# Minibinder variants against MutT

The target was the DNA mismatch repair protein MutT from Bacillota.

Target sequence: MARMEEVELTNMCMVCDGKGNVLVQNKKGDRTWHGWNFPGGHVEQGEFVTPSVIREVREETGLTVENLKLCGMKEFQKEQVGKRFIVFLYVASRFSGELRSSAEGDVFWYPLSELKRSKELADGFSEMLPVFTSDEISEVFYTNNWDTVFC

Starting binder: GLSAVEQLAEALLAAVLAHEPPADIVVELEKVIAAVEGEGDEEIAADLESLKGGLQRADEDALPDVYITASRVTKETLQHYGAKNGHHYHHPNQ

Co-folded model of the target and the binder:
Amino acid sequence: MARMEEVELTNMCMVCDGKGNVLVQNKKGDRTWHGWNFPGGHVEQGEFVTPSVIREVREETGLTVENLKLCGMKEFQKEQVGKRFIVFLYVASRFSGELRSSAEGDVFWYPLSELKRSKELADGFSEMLPVFTSDEISEVFYTNNWDTVFC
Amino acid sequence: GLSAVEQLAEALLAAVLAHEPPADIVVELEKVIAAVEGEGDEEIAADLESLKGGLQRADEDALPDVYITASRVTKETLQHYGAKNGHHYHHPNQ
């Protein structure tokens, strides 16, 4: 019998301006991932991954991104419910349109070199940064002892 | 011996590493917050309060990210108070 499991497919995109800044979204309110993050969301049923990234960035920021590169993924298994969670991680080096915030939170350009030092980062966000910034790292996951593993 | 903060932070870390439910981790975390506030360490107390918020708001999608943050922040708290008391803490992420 073929092995099957339930998987949640999501995406996240580091949008670069070519001047050392990246596009940050500050997700506020009573949301679970409160704080600074990159734009992203779910891959919808029947949707391919790269189109879903373009859609989510446009919905959340007003920008149409181009020159996208899949740089890796973050994954974990939700042991209590038997699901796998995958975040496809992209870099976009071109964009068009006018930046605007959405109901999800304010968006703004921020220096990538300063980002890890921010106290505003959403839980789990800083752990993903090496996948976006190193071409030698394409995966991140957590061990049962809550250590971060890069592959 | 270990200070009160160190003893409570060790218990908090043990709960996180044991994958205890968020509500049980919050019980241990509140003890650490009270002890850190008693020391006057406002920045550390603020970081711990932020962690408490994450634990209380967590859903199934966010739990691993909240636990990784809980592990890190707790280890940082142990390292801070260990340095004050001449203790050196070794953690897997160091």
């Amino acid at each position: 019998m073929a092995r099957m499991e339930e998987v949640e497919l999501t995406n996240m995109c580091m949008v670069c301006d070519g001047k050392g800044n990246v596009l940050v979204q500050n997700k506020k309110g009573d949301r679970t991932w409160h704080g600074w993050n990159f734009p992203g969301g779910h891959v919808e049923q029947g949707e391919f991954v790269t189109p879903s990234v373009i859609r989510e960035v446009r919905e959340e920021t007003g920008l149409t991104v181009e020159n996208l590169k899949l740089c890796g993924m973050k994954e974990f298994q939700k042991e209590q419910v038997g699901k796998r969670f995958i975040v496809f991680l992209y870099v976009a080096s071109r964009f068009s349109g006018e930046l605007r915030s959405s109901a999800e939170g304010d968006v703004f350009w921020y220096p990538l070199s300063e980002l890890k030092r921010s106290k505003e980062l959403a839980d789990g966000f800083s752990e993903m940064l090496p996948v976006f910034t190193s071409d030698e790292i394409s995966e991140v996951f957590y061990t049962n002892n809550w250590d971060t593993v890069f592959c | 011996g270990l200070s009160a903060v160190e003893q409570l932070a060790e218990a908090l870390l043990a709960a996180v590493l044991a994958h205890e439910p968020p509500a049980d981790i919050v019980v241990e975390l509140e003890k650490v917050i009270a002890a850190v506030e008693g020391e006057g360490d406002e920045e550390i107390a603020a970081d711990l309060e932020s962690l408490k918020g994450g634990l209380q708001r967590a859903d199934e999608d966010a739990l691993p990210d909240v636990y990784i943050t809980a592990s890190r922040v707790t280890k940082e708290t142990l390292q801070h108070y260990g340095a004050k008391n001449g203790h050196h803490y070794h953690h897997p992420n160091q």

All structures and binding changes here were predicted by a computational model rather than measured.

## 1. D61N

Binder D61, in helix 4, formed a salt bridge with target K78 and rested against W33, with the like-charged target E8 nearby. The short version for D61N: much worse predicted binding than the starting design, which remained the baseline. The binder docked differently, with N61 only grazing target E8 and K83. Asparagine keeps aspartate's shape without its charge, so the attraction to K78 probably outweighed any repulsion from E8.

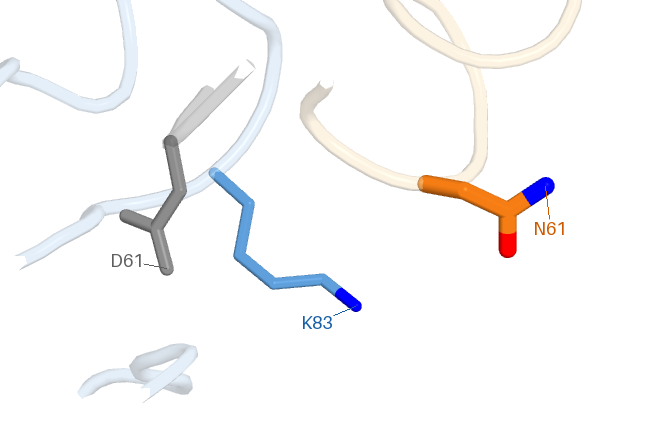
D61N near target K83, with the old binder overlaid on the new pose, the old side chain gray, the new one orange and the target blue. The close-ups each come from a single predicted structure, whose polar contacts are dashed; a bond that most other predictions lack is treated as absent in the text.

## 2. N93H

N93, in the binder's C-terminal loop, lay against target D147. The predictions placed N93H far below the baseline, and it was dropped. No reliable bound arrangement emerged. The rigid ring may have fitted poorly, but there were no dependable contacts to confirm that.

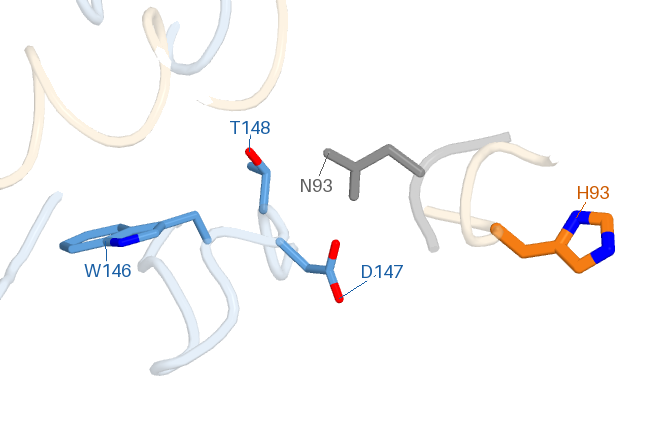
N93H overlaid on the earlier pose, beside target W146, D147 and T148.

## 3. H19D

Binder loop residue H19 hydrogen-bonded to the backbone of target N144 and leaned on W146. What H19D did, basically, was sharply reduce predicted binding, so the baseline stood. The candidate could not be placed on the target with confidence. A negative charge may be unwelcome here, near the target's acidic E79.

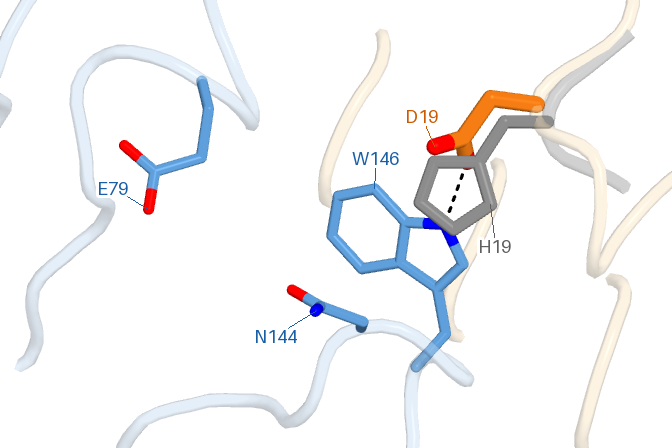
H19D with target E79, N144 and W146.

## 4. Y67W

Y67, in binder helix 4, sat against target W146. In short, Y67W was expected to bind much worse than the baseline, and it was set aside. W67 still touched W146 and also reached target V81, but the binder shifted. Its E43 and A46 picked up target R31, while V16, L17 and H19 lost contacts with the target's N144–W146 stretch. The larger ring probably could not fit without displacing those neighbors.

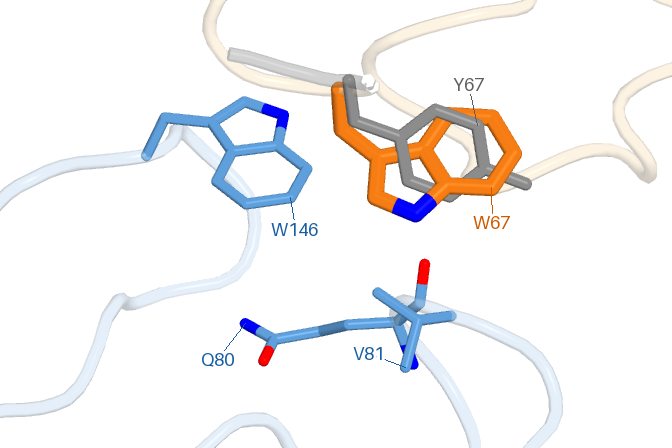
Y67W with target Q80, V81 and W146, the old binder overlaid on the new pose.

## 5. D59Y

D59, in the loop before binder helix 4, touched target T32. Computed against the target, D59Y fell far below the baseline and was not kept. The binder took a different position, in which Y59 just brushed target V81 and K83. The spot beside T32 may suit a short polar side chain better than a bulky aromatic one.

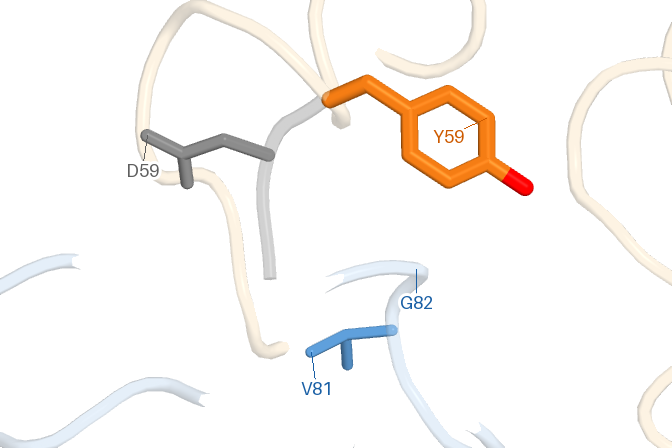
D59Y with target V81 and G82, the old binder overlaid on the new pose.

## 6. H19Y

This candidate put tyrosine in place of binder H19, the partner of target N144 and W146. The predicted effect was to weaken binding greatly, and histidine stayed. Y19 lay against target K78, Q80, V81 and W146, but the binder moved, breaking the salt bridges from its E43 and D47 to target K119. The larger ring seems to have gained local packing at the expense of the overall fit.

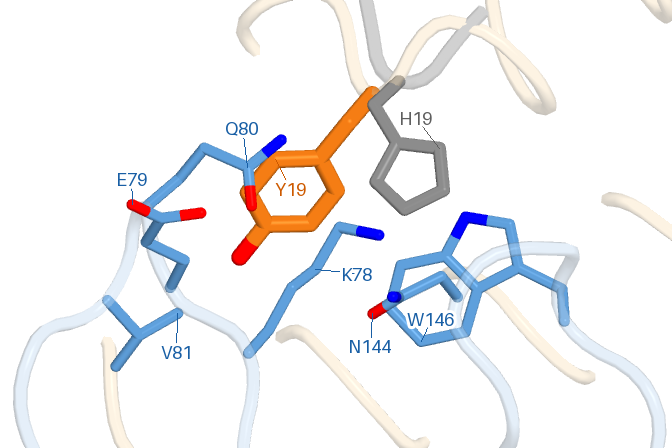
H19Y with target K78, E79, Q80, V81, N144 and W146.

## 7. D47E

D47, in binder helix 3, formed a salt bridge with target K119. The short version for D47E: no real change in predicted binding, so the baseline was kept. E47 hardly reached K119, and elsewhere binder H19 gained a hydrogen bond to target W146 while contacts with target W33 and D147 were lost. Binder E43 still paired with K119, which may have cushioned the change.

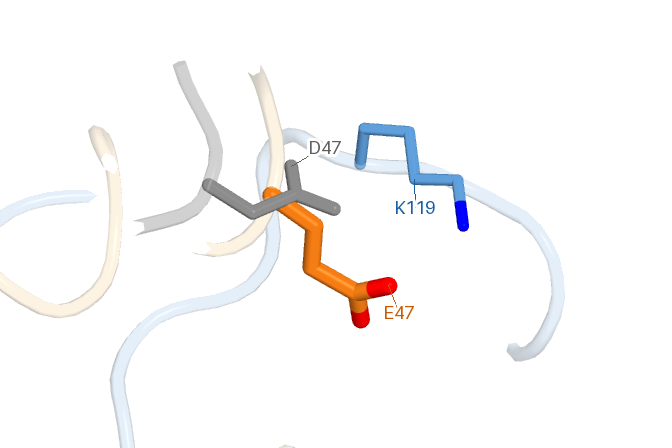
D47E with target K119.

## 8. R57S

R57, also in binder helix 3, rested on target H34. The model put R57S about level with the baseline, and it was not adopted. S57 only skimmed H34, and binder D61 lost its packing against target K78. The long arginine side chain apparently contributed little.

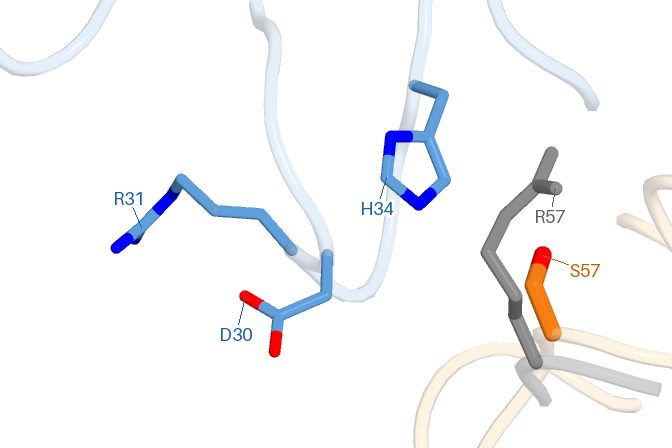
R57S with target D30, R31 and H34.

## 9. A62L

A62, early in binder helix 4, nestled against target T32 and W33. What A62L did was cut predicted binding severely, so alanine stayed. The model found no convincing placement for this candidate. A branched, purely hydrophobic side chain may fit badly against this target loop.

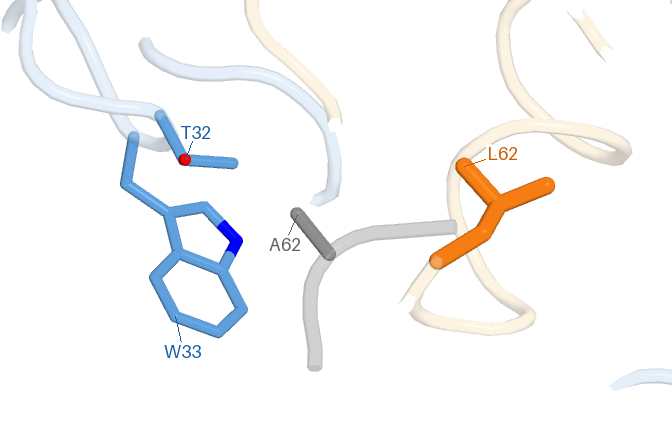
A62L overlaid on the earlier pose, beside target T32 and W33.

## 10. L17R

L17, in binder helix 1, lay against target N145. In brief, L17R was predicted to bind better, and it became the baseline. R17 kept the N145 contact, while binder V16 and S71 gained packing against target W146, and binder I68 against target T148. Arginine offers a long stem for packing and a positive tip, which plausibly suited a polar patch near the target's acidic D147.

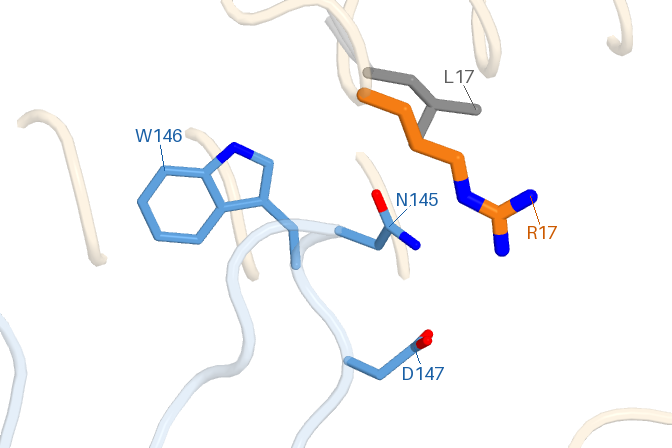
L17R with target N145, W146 and D147.

## 11. N93H with R17

In the new baseline, binder N93 touched target T148 and hydrogen-bonded to its side chain and backbone. The predictions placed N93H far below this baseline, which was retained. H93 made no lasting contact, and the binder shifted, engaging target R31 but losing contacts made by its own V16, R17 and H19. Histidine here seems to have unsettled the docking well beyond the tail.

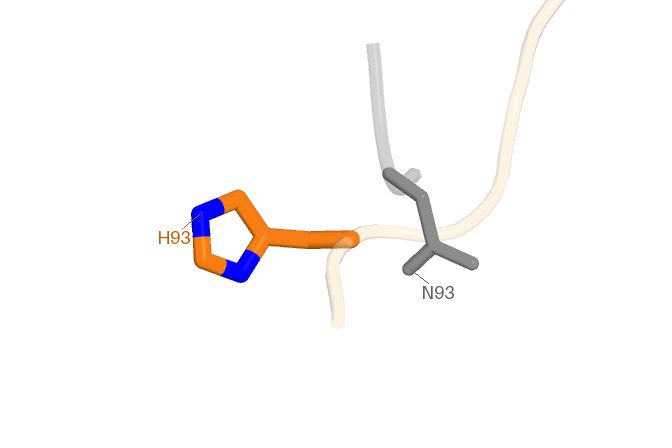
N93H with the old binder overlaid on the new pose and no target residue near enough to draw.

## 12. R17G

Binder R17 rested against target N145. Basically, R17G caused a large drop in predicted binding, so arginine was kept. G17 made only glancing contact with target N144 and W146. Glycine has no side chain to pack and tends to loosen helices, and either could explain the loss.

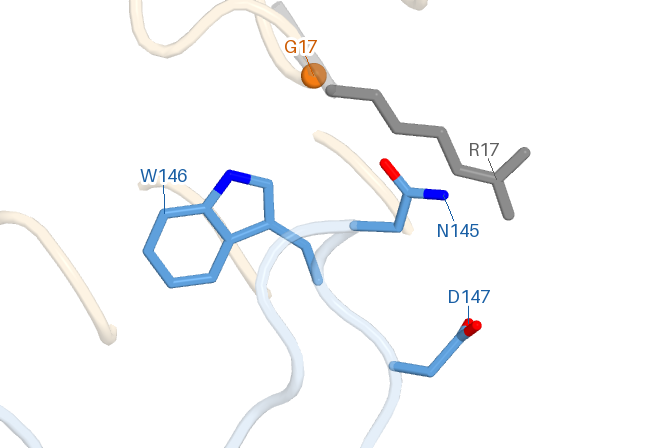
R17G with target N145, W146 and D147.

## 13. T69Y

T69, in binder helix 4, touched target D123 and hydrogen-bonded to it. The short version for T69Y: far weaker predicted binding, with the baseline unchanged. Y69 scarcely met D123, and binder D47 lost its salt bridge to target K119, although binder A62 gained contact with target W33. Tyrosine's hydroxyl probably sat too far from the helix to replace threonine's.

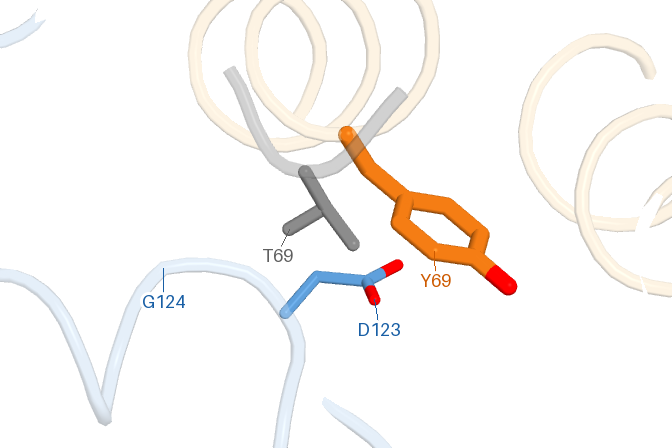
T69Y with target D123 and G124.

## 14. H19S

In the baseline, binder H19 hydrogen-bonded to target E79, N144 and W146, and leaned on W146. The model ranked H19S above the baseline, and the mutation was carried forward with L17R. S19 kept only a hydrogen bond to W146, and binder V16 stopped packing against that residue. The contacts alone did not explain the gain. A small, neutral hydrogen-bonding group may simply have fitted with less strain.

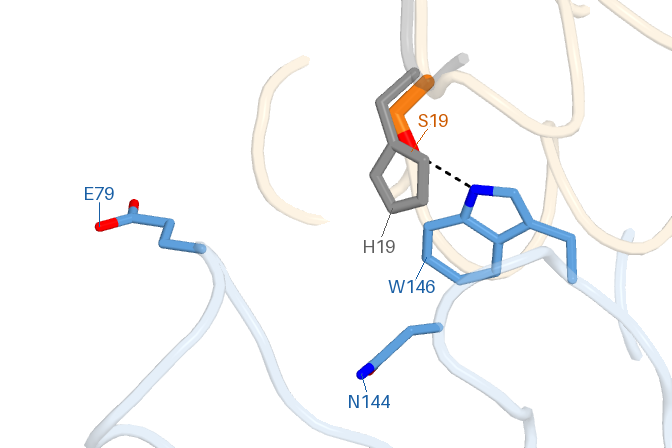
H19S with target E79, N144 and W146.

## 15. A62N

Binder A62 now only brushed target T32 and W33. What A62N did, essentially, was leave predicted binding as it was, and it was not taken up. N62 settled against both residues and hydrogen-bonded to the T32 backbone, while binder N93 lost its hydrogen bond to target T148. Being able to bond with the loop may explain why asparagine was tolerated where the similarly sized leucine was not.

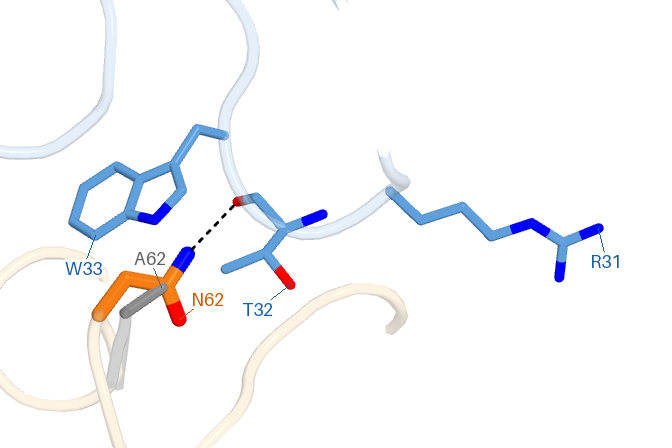
A62N with target R31, T32 and W33.

## 16. N93L

Binder N93 hydrogen-bonded to target T148. In short, N93L made little difference to computed binding, and the baseline held. L93 lightly touched target D147, T148 and V149. The hydrogen bond thus looked dispensable, suggesting that the trouble with N93H came from histidine itself.

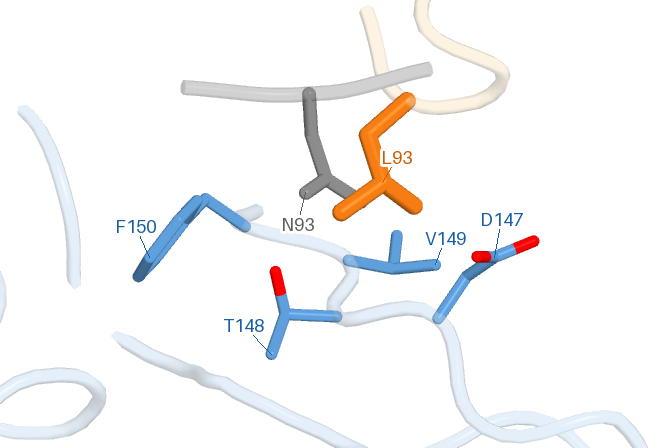
N93L with target D147, T148, V149 and F150.

## 17. S19P

Binder S19 hydrogen-bonded to target W146. The predictions put S19P below the baseline, so serine stayed. P19 had no consistent contact with the target, although binder D65 gained packing against target Y142. Proline cannot donate a hydrogen bond and restricts the backbone, and both effects probably counted against it in this loop.

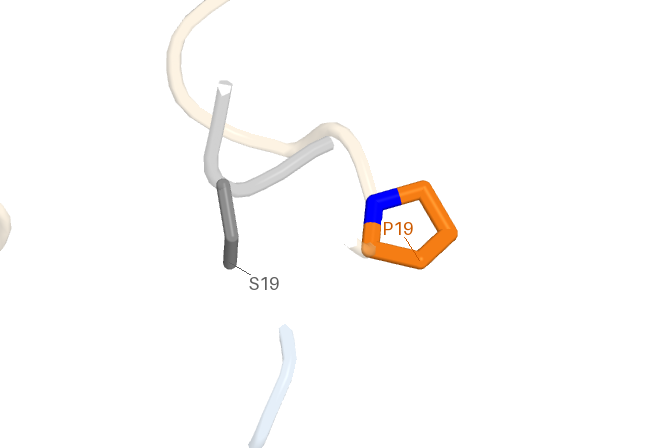
S19P with the old binder overlaid on the new pose and no target residue near enough to draw.

## 18. E60Q

E60, at the start of binder helix 4, had no regular partner on the target. E60Q basically left predicted binding unchanged and was not kept. Q60 just reached target E79. The position seemed too peripheral for its charge to matter much.

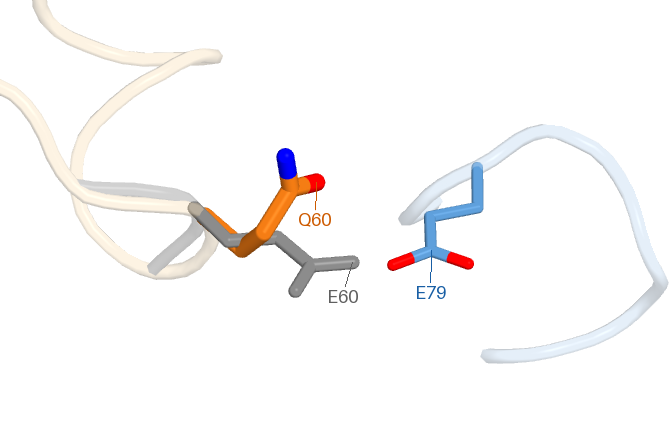
E60Q with target E79.

## Overall best design

The best design carried L17R and H19S. It was predicted to bind far better than the start, with a confidently modelled interface in which binder R17 also formed a salt bridge with target D147.

Final binder: GLSAVEQLAEALLAAVRASEPPADIVVELEKVIAAVEGEGDEEIAADLESLKGGLQRADEDALPDVYITASRVTKETLQHYGAKNGHHYHHPNQ

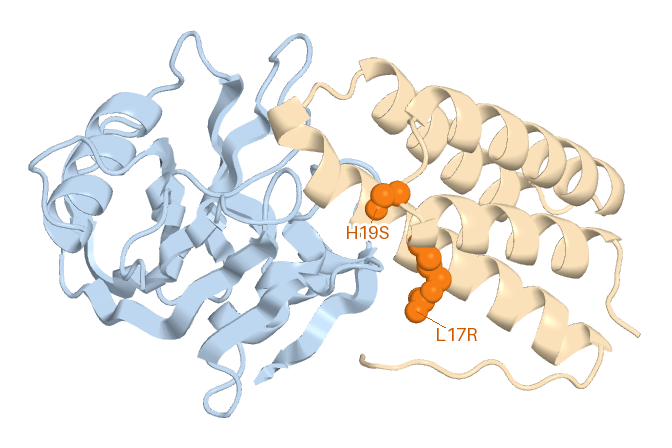
The final complex, with the target pale blue, the binder pale orange and the L17R and H19S side chains as orange spheres.

## What the target wants from a binder

The predictions favored an interface carried by binder helix 4. P64, Y67, I68 and S71 gathered around target W146, with P64 and I68 also supplying nonpolar packing against target Y142. Complementary charges surrounded them: binder D61, D65, R72 and K75 paired with target K78, K74, E127 and D147, respectively. Of these positions only 61 and 67 were varied, so the others' roles rested on modelled contacts alone.

On the binder, the predictions favored a long, positive side chain at 17, a small neutral hydrogen-bonding one at 19, an acid at 61, tyrosine over tryptophan at 67, and short polar residues at 59 and 69. Position 62 accepted alanine or asparagine, and 93 asparagine or leucine, while 47, 57 and 60 each tolerated the mutation tried.

They argued against added aromatic bulk at 19, 59, 67 and 69, as well as glycine at 17, aspartate or proline at 19, asparagine at 61, leucine at 62 and histidine at 93. Every candidate that moved the binder to another pose was predicted to bind much worse, even when it gained new contacts.